The starting design is a 69-residue minibinder that lies along the edge of a β-sheet in its target, a nucleotide-binding universal stress protein (UspA family) from Actinomycetota. All structures and binding effects here come from computation, not measurement.

Target: MTTDDHVPGRIVVGLDGSPWSRQALQWAARQARLTGSELHVVTAWDLPKTYGGPPITGIDWEADARRSLEQELKEALEPAVAGQVRAQVIRGHPAGVLVDAAADADLLVVGSRGHGGFAGMLLGSVSQHAVAHARCPVVVVHDSEHDVPA

Starting design: MPRRYVVYVYLYPDGWIEVIYEIDERDPRKAERFLRRYAREYGFVEDPDEVEVEESGPGRYRAKLRYRR

The binder's first strand and preceding loop form backbone hydrogen bonds with target Val138, Val140, His142 and Ser144. Binder Phe44 and Tyr67 meet Trp27 on a neighbouring target helix. Each variant carries mutations in the binder and is compared with the reference, the best design so far.

Problem. What follows from changing valine 6 to isoleucine and valine 9 to aspartate, both in the first strand?

Solution. The variant ranks far lower, with no reliable pose. Val6 touches target Val131, while Val9 nestles against target Trp27, Val139 and Val141. Burying a charge there is probably costly, though neither mutation is tested alone.

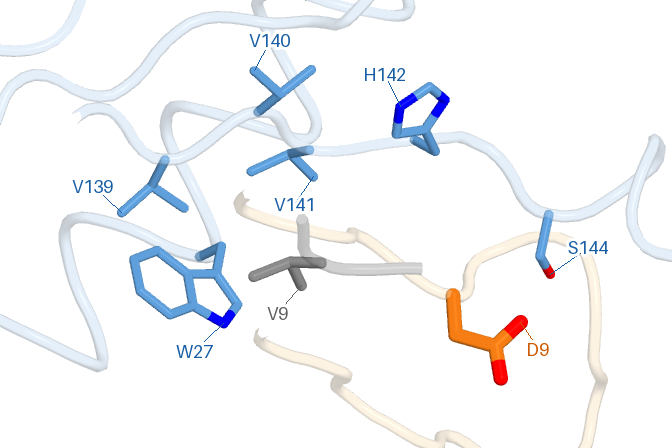
Valine 9 to aspartate, overlaid on the reference pose near target Trp27, Val139 and Val141, with the old side chain gray, the new orange and the target blue. Each close-up shows one of several predicted models, with close polar atoms joined by dashes; the text follows the consensus of the predictions, so the two can differ.

Problem. In the same strand, how do valine 7 to alanine and tyrosine 10 to lysine fare?

Solution. They are predicted to impair binding severely, leaving the placement uncertain. Val7 rests against target Val139, and Tyr10 against target His142. Losing nonpolar bulk or the aromatic ring could each contribute.

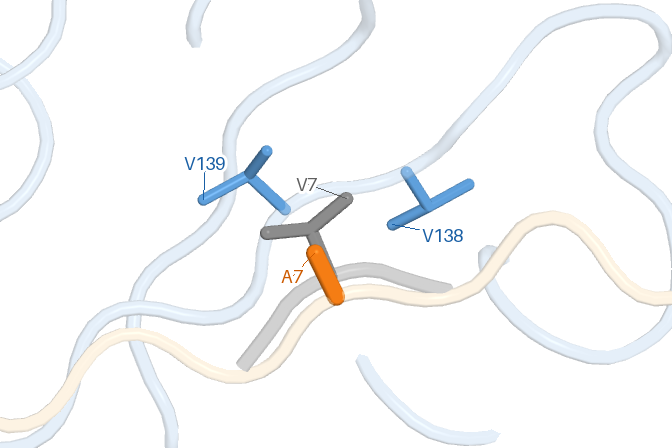
Valine 7 to alanine, with target Val138 and Val139.

Problem. What does tyrosine 67 to tryptophan do in the fourth strand?

Solution. It gives a much poorer predicted binder that cannot be placed with confidence. Tyr67 hydrogen-bonds to target Trp27, and the larger indole, lacking a hydroxyl, presumably cannot reproduce that geometry.

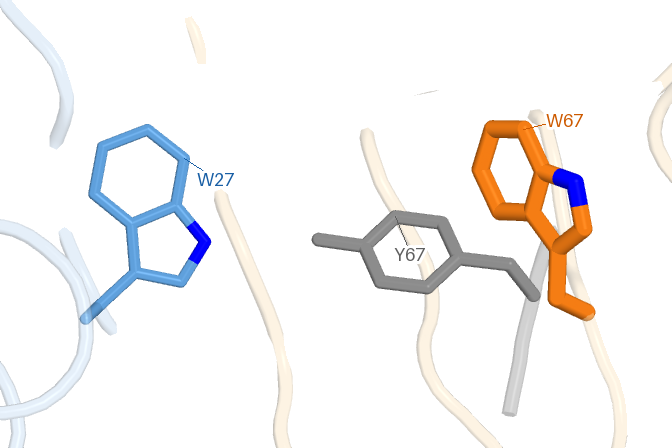
Tyrosine 67 to tryptophan, with target Trp27.

Problem. How does tyrosine 8 to histidine affect the first strand?

Solution. The modelled interaction gets stronger, and this variant becomes the reference. Tyr8 leans on target Val140. His8 keeps that contact and also touches and hydrogen-bonds to target His142, a partner its small polar ring seems to suit. Binder Tyr10 gains contacts with target Asp147 and Val148.

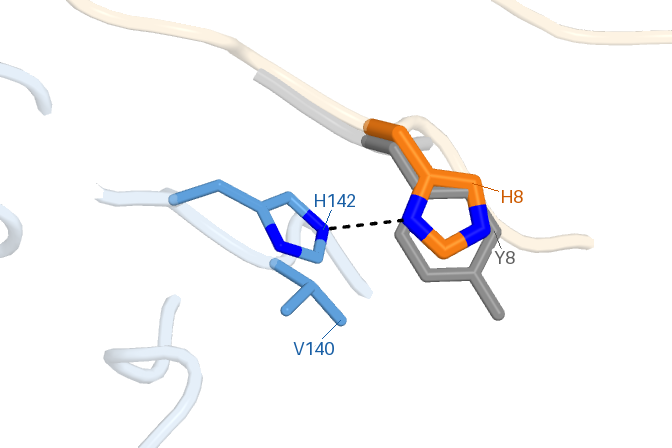
Tyrosine 8 to histidine, with target Val140 and His142.

Problem. Does it help to pair valine 6 to leucine with isoleucine 20 to tryptophan in the second strand?

Solution. The pair ranks far lower and yields no trustworthy pose. Val6 contacts target Val131, and Ile20 target Pro149. Either larger side chain might crowd the interface, and their effects cannot be separated.

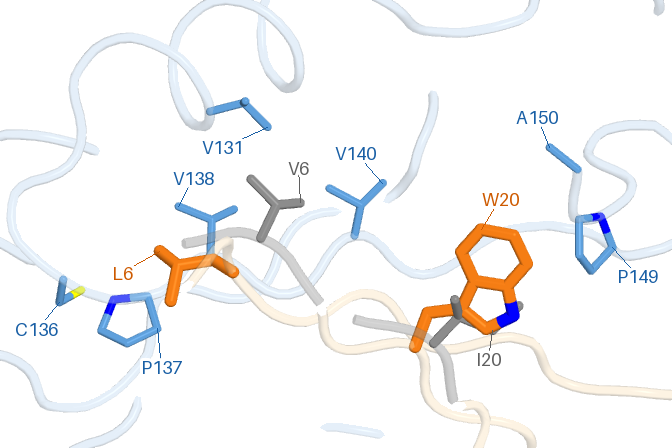
Valine 6 to leucine and isoleucine 20 to tryptophan, overlaid on the reference pose near target Val131 and Pro149.

Problem. What is the effect of valine 9 to proline?

Solution. It is expected to reduce affinity sharply, and the pose becomes unreliable. Besides its hydrophobic contacts, Val9 forms backbone hydrogen bonds with target Val140 and His142. Proline has no amide hydrogen to donate and bends strands, so it probably breaks this pairing.

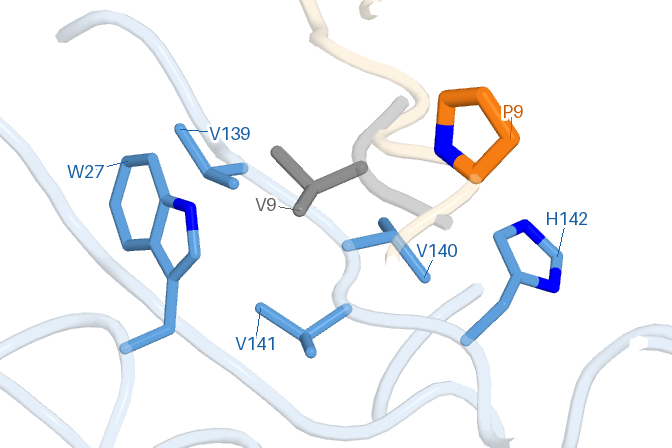
Valine 9 to proline, with target Trp27 and Val139 through His142.

Problem. In the binder's helix, what comes of tyrosine 42 to lysine?

Solution. The modelled interaction gets much weaker, with no dependable placement. The Tyr42 ring lies against target Leu107, and a flexible, charged lysine is likely a poor cover for that nonpolar surface.

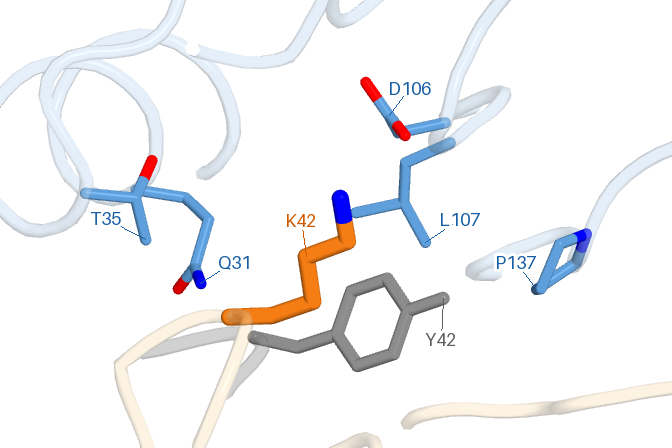
Tyrosine 42 to lysine, with target Gln31, Leu107 and Pro137.

Problem. Where does tyrosine 10 to asparagine, combined with tyrosine 67 to tryptophan, rank?

Solution. It ranks far lower. Tyr10 spans target His142, Asp147, Val148 and Pro149, whereas the short Asn10 only grazes His142. Trp67 loses the hydrogen bond to target Trp27. Since Trp67 alone was already damaging, the share due to Asn10 is unclear.

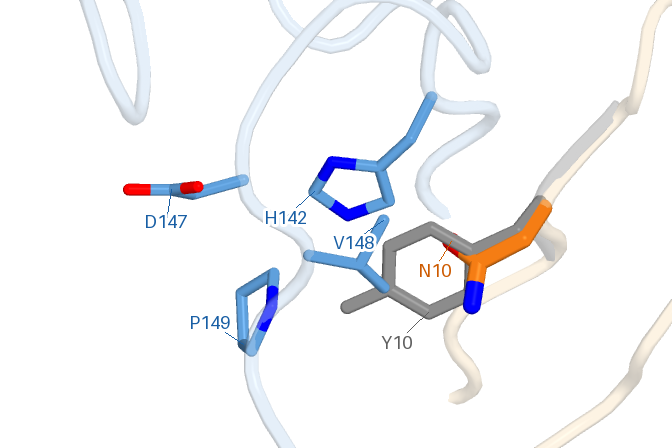
Tyrosine 10 to asparagine, with target His142, Asp147, Val148 and Pro149.

Problem. What about tyrosine 67 to leucine?

Solution. This is a poorer predicted binder. Leu67 cannot hydrogen-bond to target Trp27 and makes no lasting target contact, and binder Val9 loses touch with target Val141. Taken with the tryptophan result, this suggests that tyrosine's reach and hydroxyl both matter.

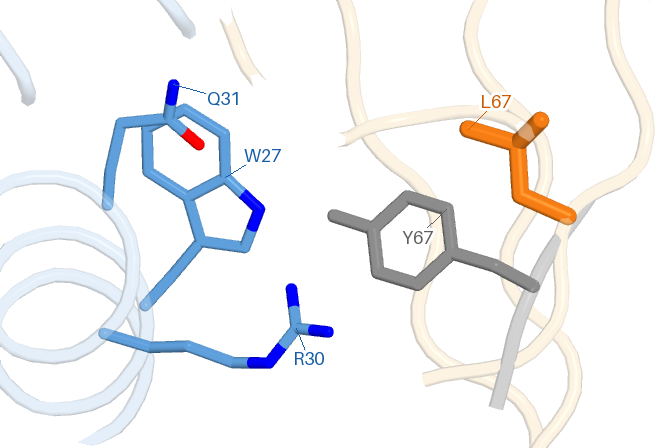
Tyrosine 67 to leucine, with target Trp27, Arg30 and Gln31.

Problem. In the loop before the first strand, what does tyrosine 5 to leucine do?

Solution. It is predicted to improve binding and is carried into the new reference, alongside His8. Like tyrosine, Leu5 sits against target Pro137 and forms a backbone hydrogen bond with target Val138. Binder Arg3 gains a contact with target Arg135. Leucine may fit the proline more neatly, though its own contacts do not explain the gain.

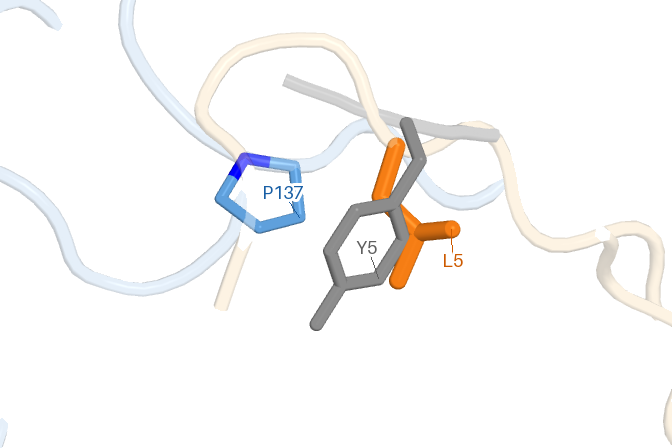
Tyrosine 5 to leucine, with target Pro137.

Problem. How does leucine 11 to tyrosine, late in the first strand, compare?

Solution. It ranks about level, so Leu11 stays. Tyr11 keeps the contacts with target Gln23, Val141 and Ser144 and adds Trp27, but loses the backbone bond to His142. Binder Arg3 and Val9 also lose target Arg135 and Val139, respectively. Gains and losses may cancel.

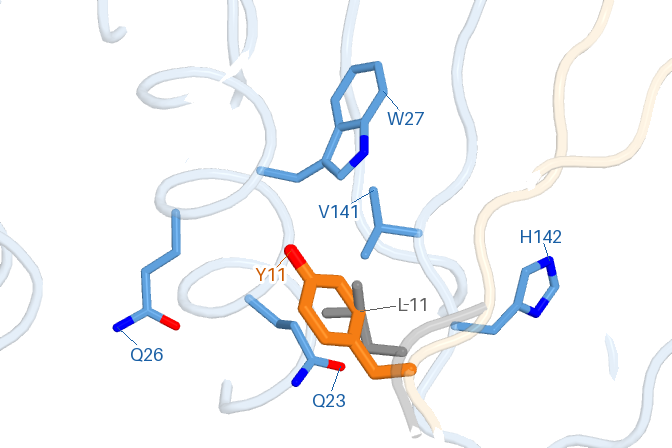
Leucine 11 to tyrosine, with target Gln23, Trp27, Val141 and His142.

Problem. At the binder's N-terminus, what does methionine 1 to glutamine change?

Solution. Predicted binding is essentially unchanged, and the reference stands. Met1 touches target Pro137, while Gln1 has no persistent partner, so this terminal contact appears dispensable.

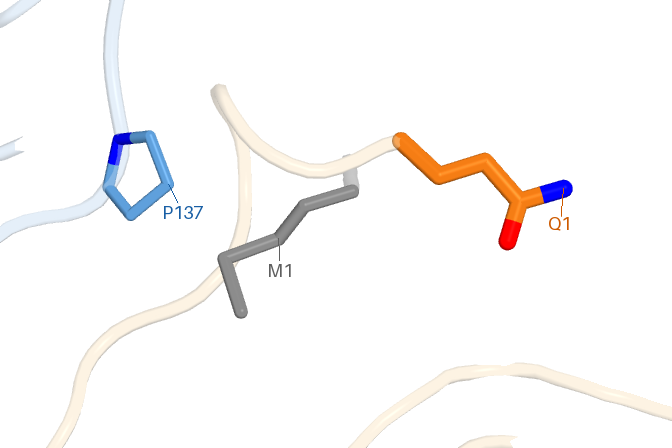
Methionine 1 to glutamine, with target Pro137.

Problem. What happens with leucine 11 to methionine?

Solution. The modelled interaction is about as strong as before, and leucine is retained. Met11 still meets target Gln23 and Val141 and hydrogen-bonds to Ser144, but the backbone-to-backbone bonds with His142 and Ser144 go, as does binder Arg3's contact. The site seems to accept several large, uncharged side chains.

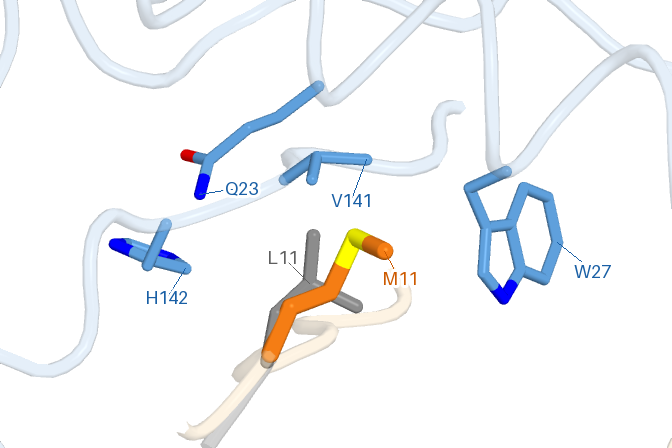
Leucine 11 to methionine, with target Gln23, Trp27, Val141 and His142.

Problem. What results from isoleucine 20 to methionine together with glutamate 50 to asparagine, in a loop?

Solution. The pair is expected to enhance affinity, and both join the reference. Met20 only brushes target Pro149, where Ile20 sat more firmly, and neither residue at position 50 holds a target contact. Binder Tyr42 gains target Pro137, while Arg3 loses target Arg135. These shifts do not clearly explain the gain, and neither mutation can be credited alone.

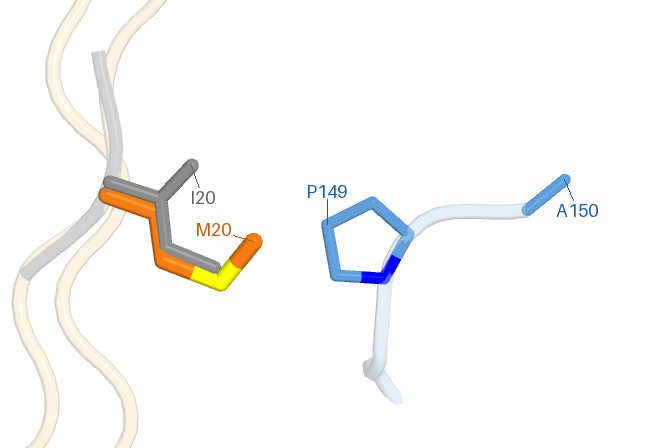
Isoleucine 20 to methionine, with target Pro149 and Ala150.

Problem. On this reference, how does valine 9 to proline fare?

Solution. Again it ranks far lower, without a credible pose. The accumulated mutations apparently cannot make up for disturbing the backbone pairing with target Val140 and His142.

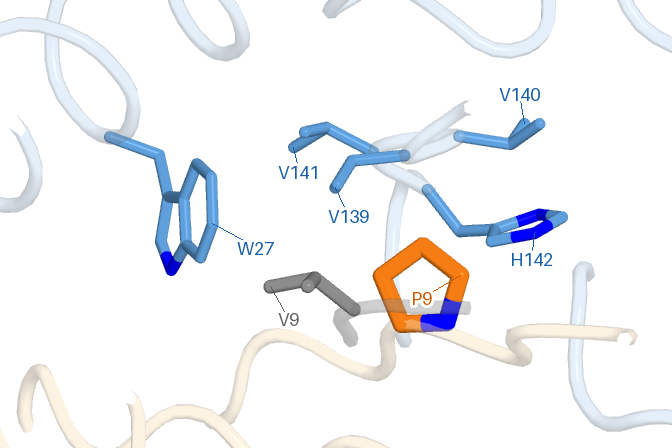
Valine 9 to proline, overlaid on the reference pose near target Trp27 and Val139 through His142.

Problem. What does leucine 5 to glutamate do?

Solution. It is predicted to impair binding greatly, and the binder's position becomes uncertain. Leucine and tyrosine both offer target Pro137 a nonpolar face, which a charged carboxylate probably cannot replace.

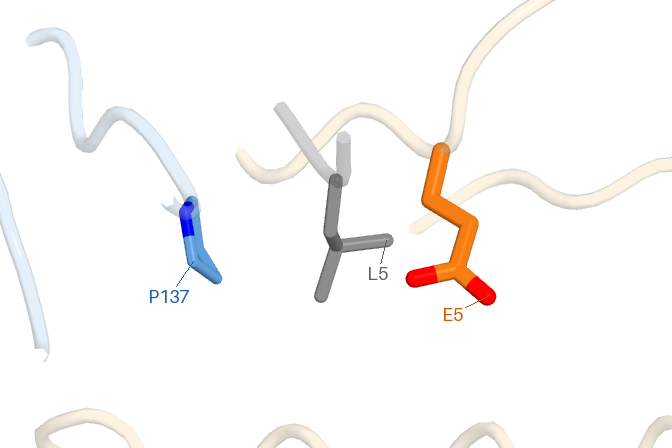
Leucine 5 to glutamate, overlaid on the reference pose near target Pro137.

Problem. What is the effect of valine 7 to alanine on its own?

Solution. The variant ranks lower. Ala7 keeps the backbone bonds to target Val138 and Val140 but no longer reaches Val139, and binder Tyr42 loses its hydrogen bond to target Gln31. Backbone pairing evidently benefits from side-chain packing alongside it.

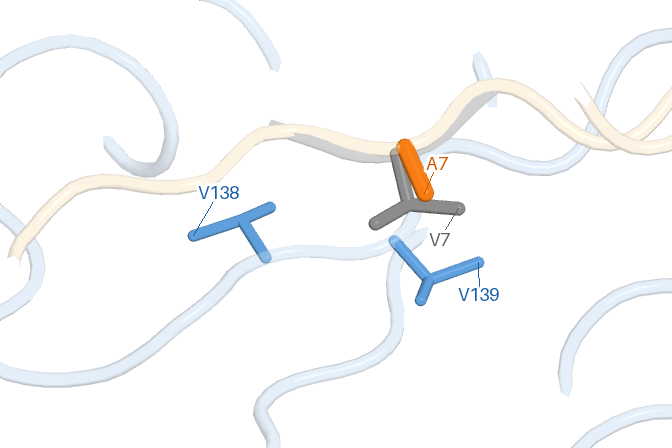
Valine 7 to alanine, with target Val138 and Val139.

The best design overall carries tyrosine 5 to leucine, tyrosine 8 to histidine, isoleucine 20 to methionine and glutamate 50 to asparagine. It ranks far higher than the start, with a confidently predicted interface.

Final design: MPRRLVVHVYLYPDGWIEVMYEIDERDPRKAERFLRRYAREYGFVEDPDNVEVEESGPGRYRAKLRYRR

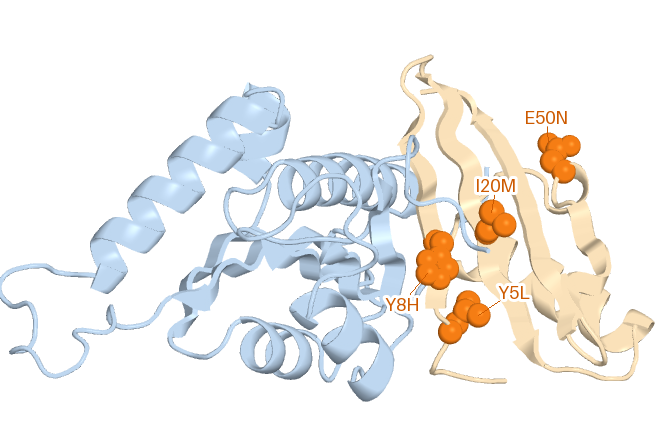
The final complex, with the target pale blue, the binder pale orange and the changed side chains as orange spheres.

For this target, the predictions favor an unbroken binder strand paired along target Val138 to Ser144, with valines at binder positions 7 and 9 meeting the hydrophobic patch of target Trp27, Val139 and Val141. They favor leucine at binder position 5 against target Pro137, and histidine at 8 hydrogen-bonding to target His142. Tyrosine is preferred at 42, against target Leu107 and Pro137, and at 67, which in the final design hydrogen-bonds to target Trp27 and Arg30. Binder Val6 and Tyr10 are sensible to keep, though they were changed only in pairs, while positions 1 and 11 allow some latitude. The predictions disfavor proline in the paired strand, charges against nonpolar patches, trimming Val7 and giving up the hydroxyl of Tyr67.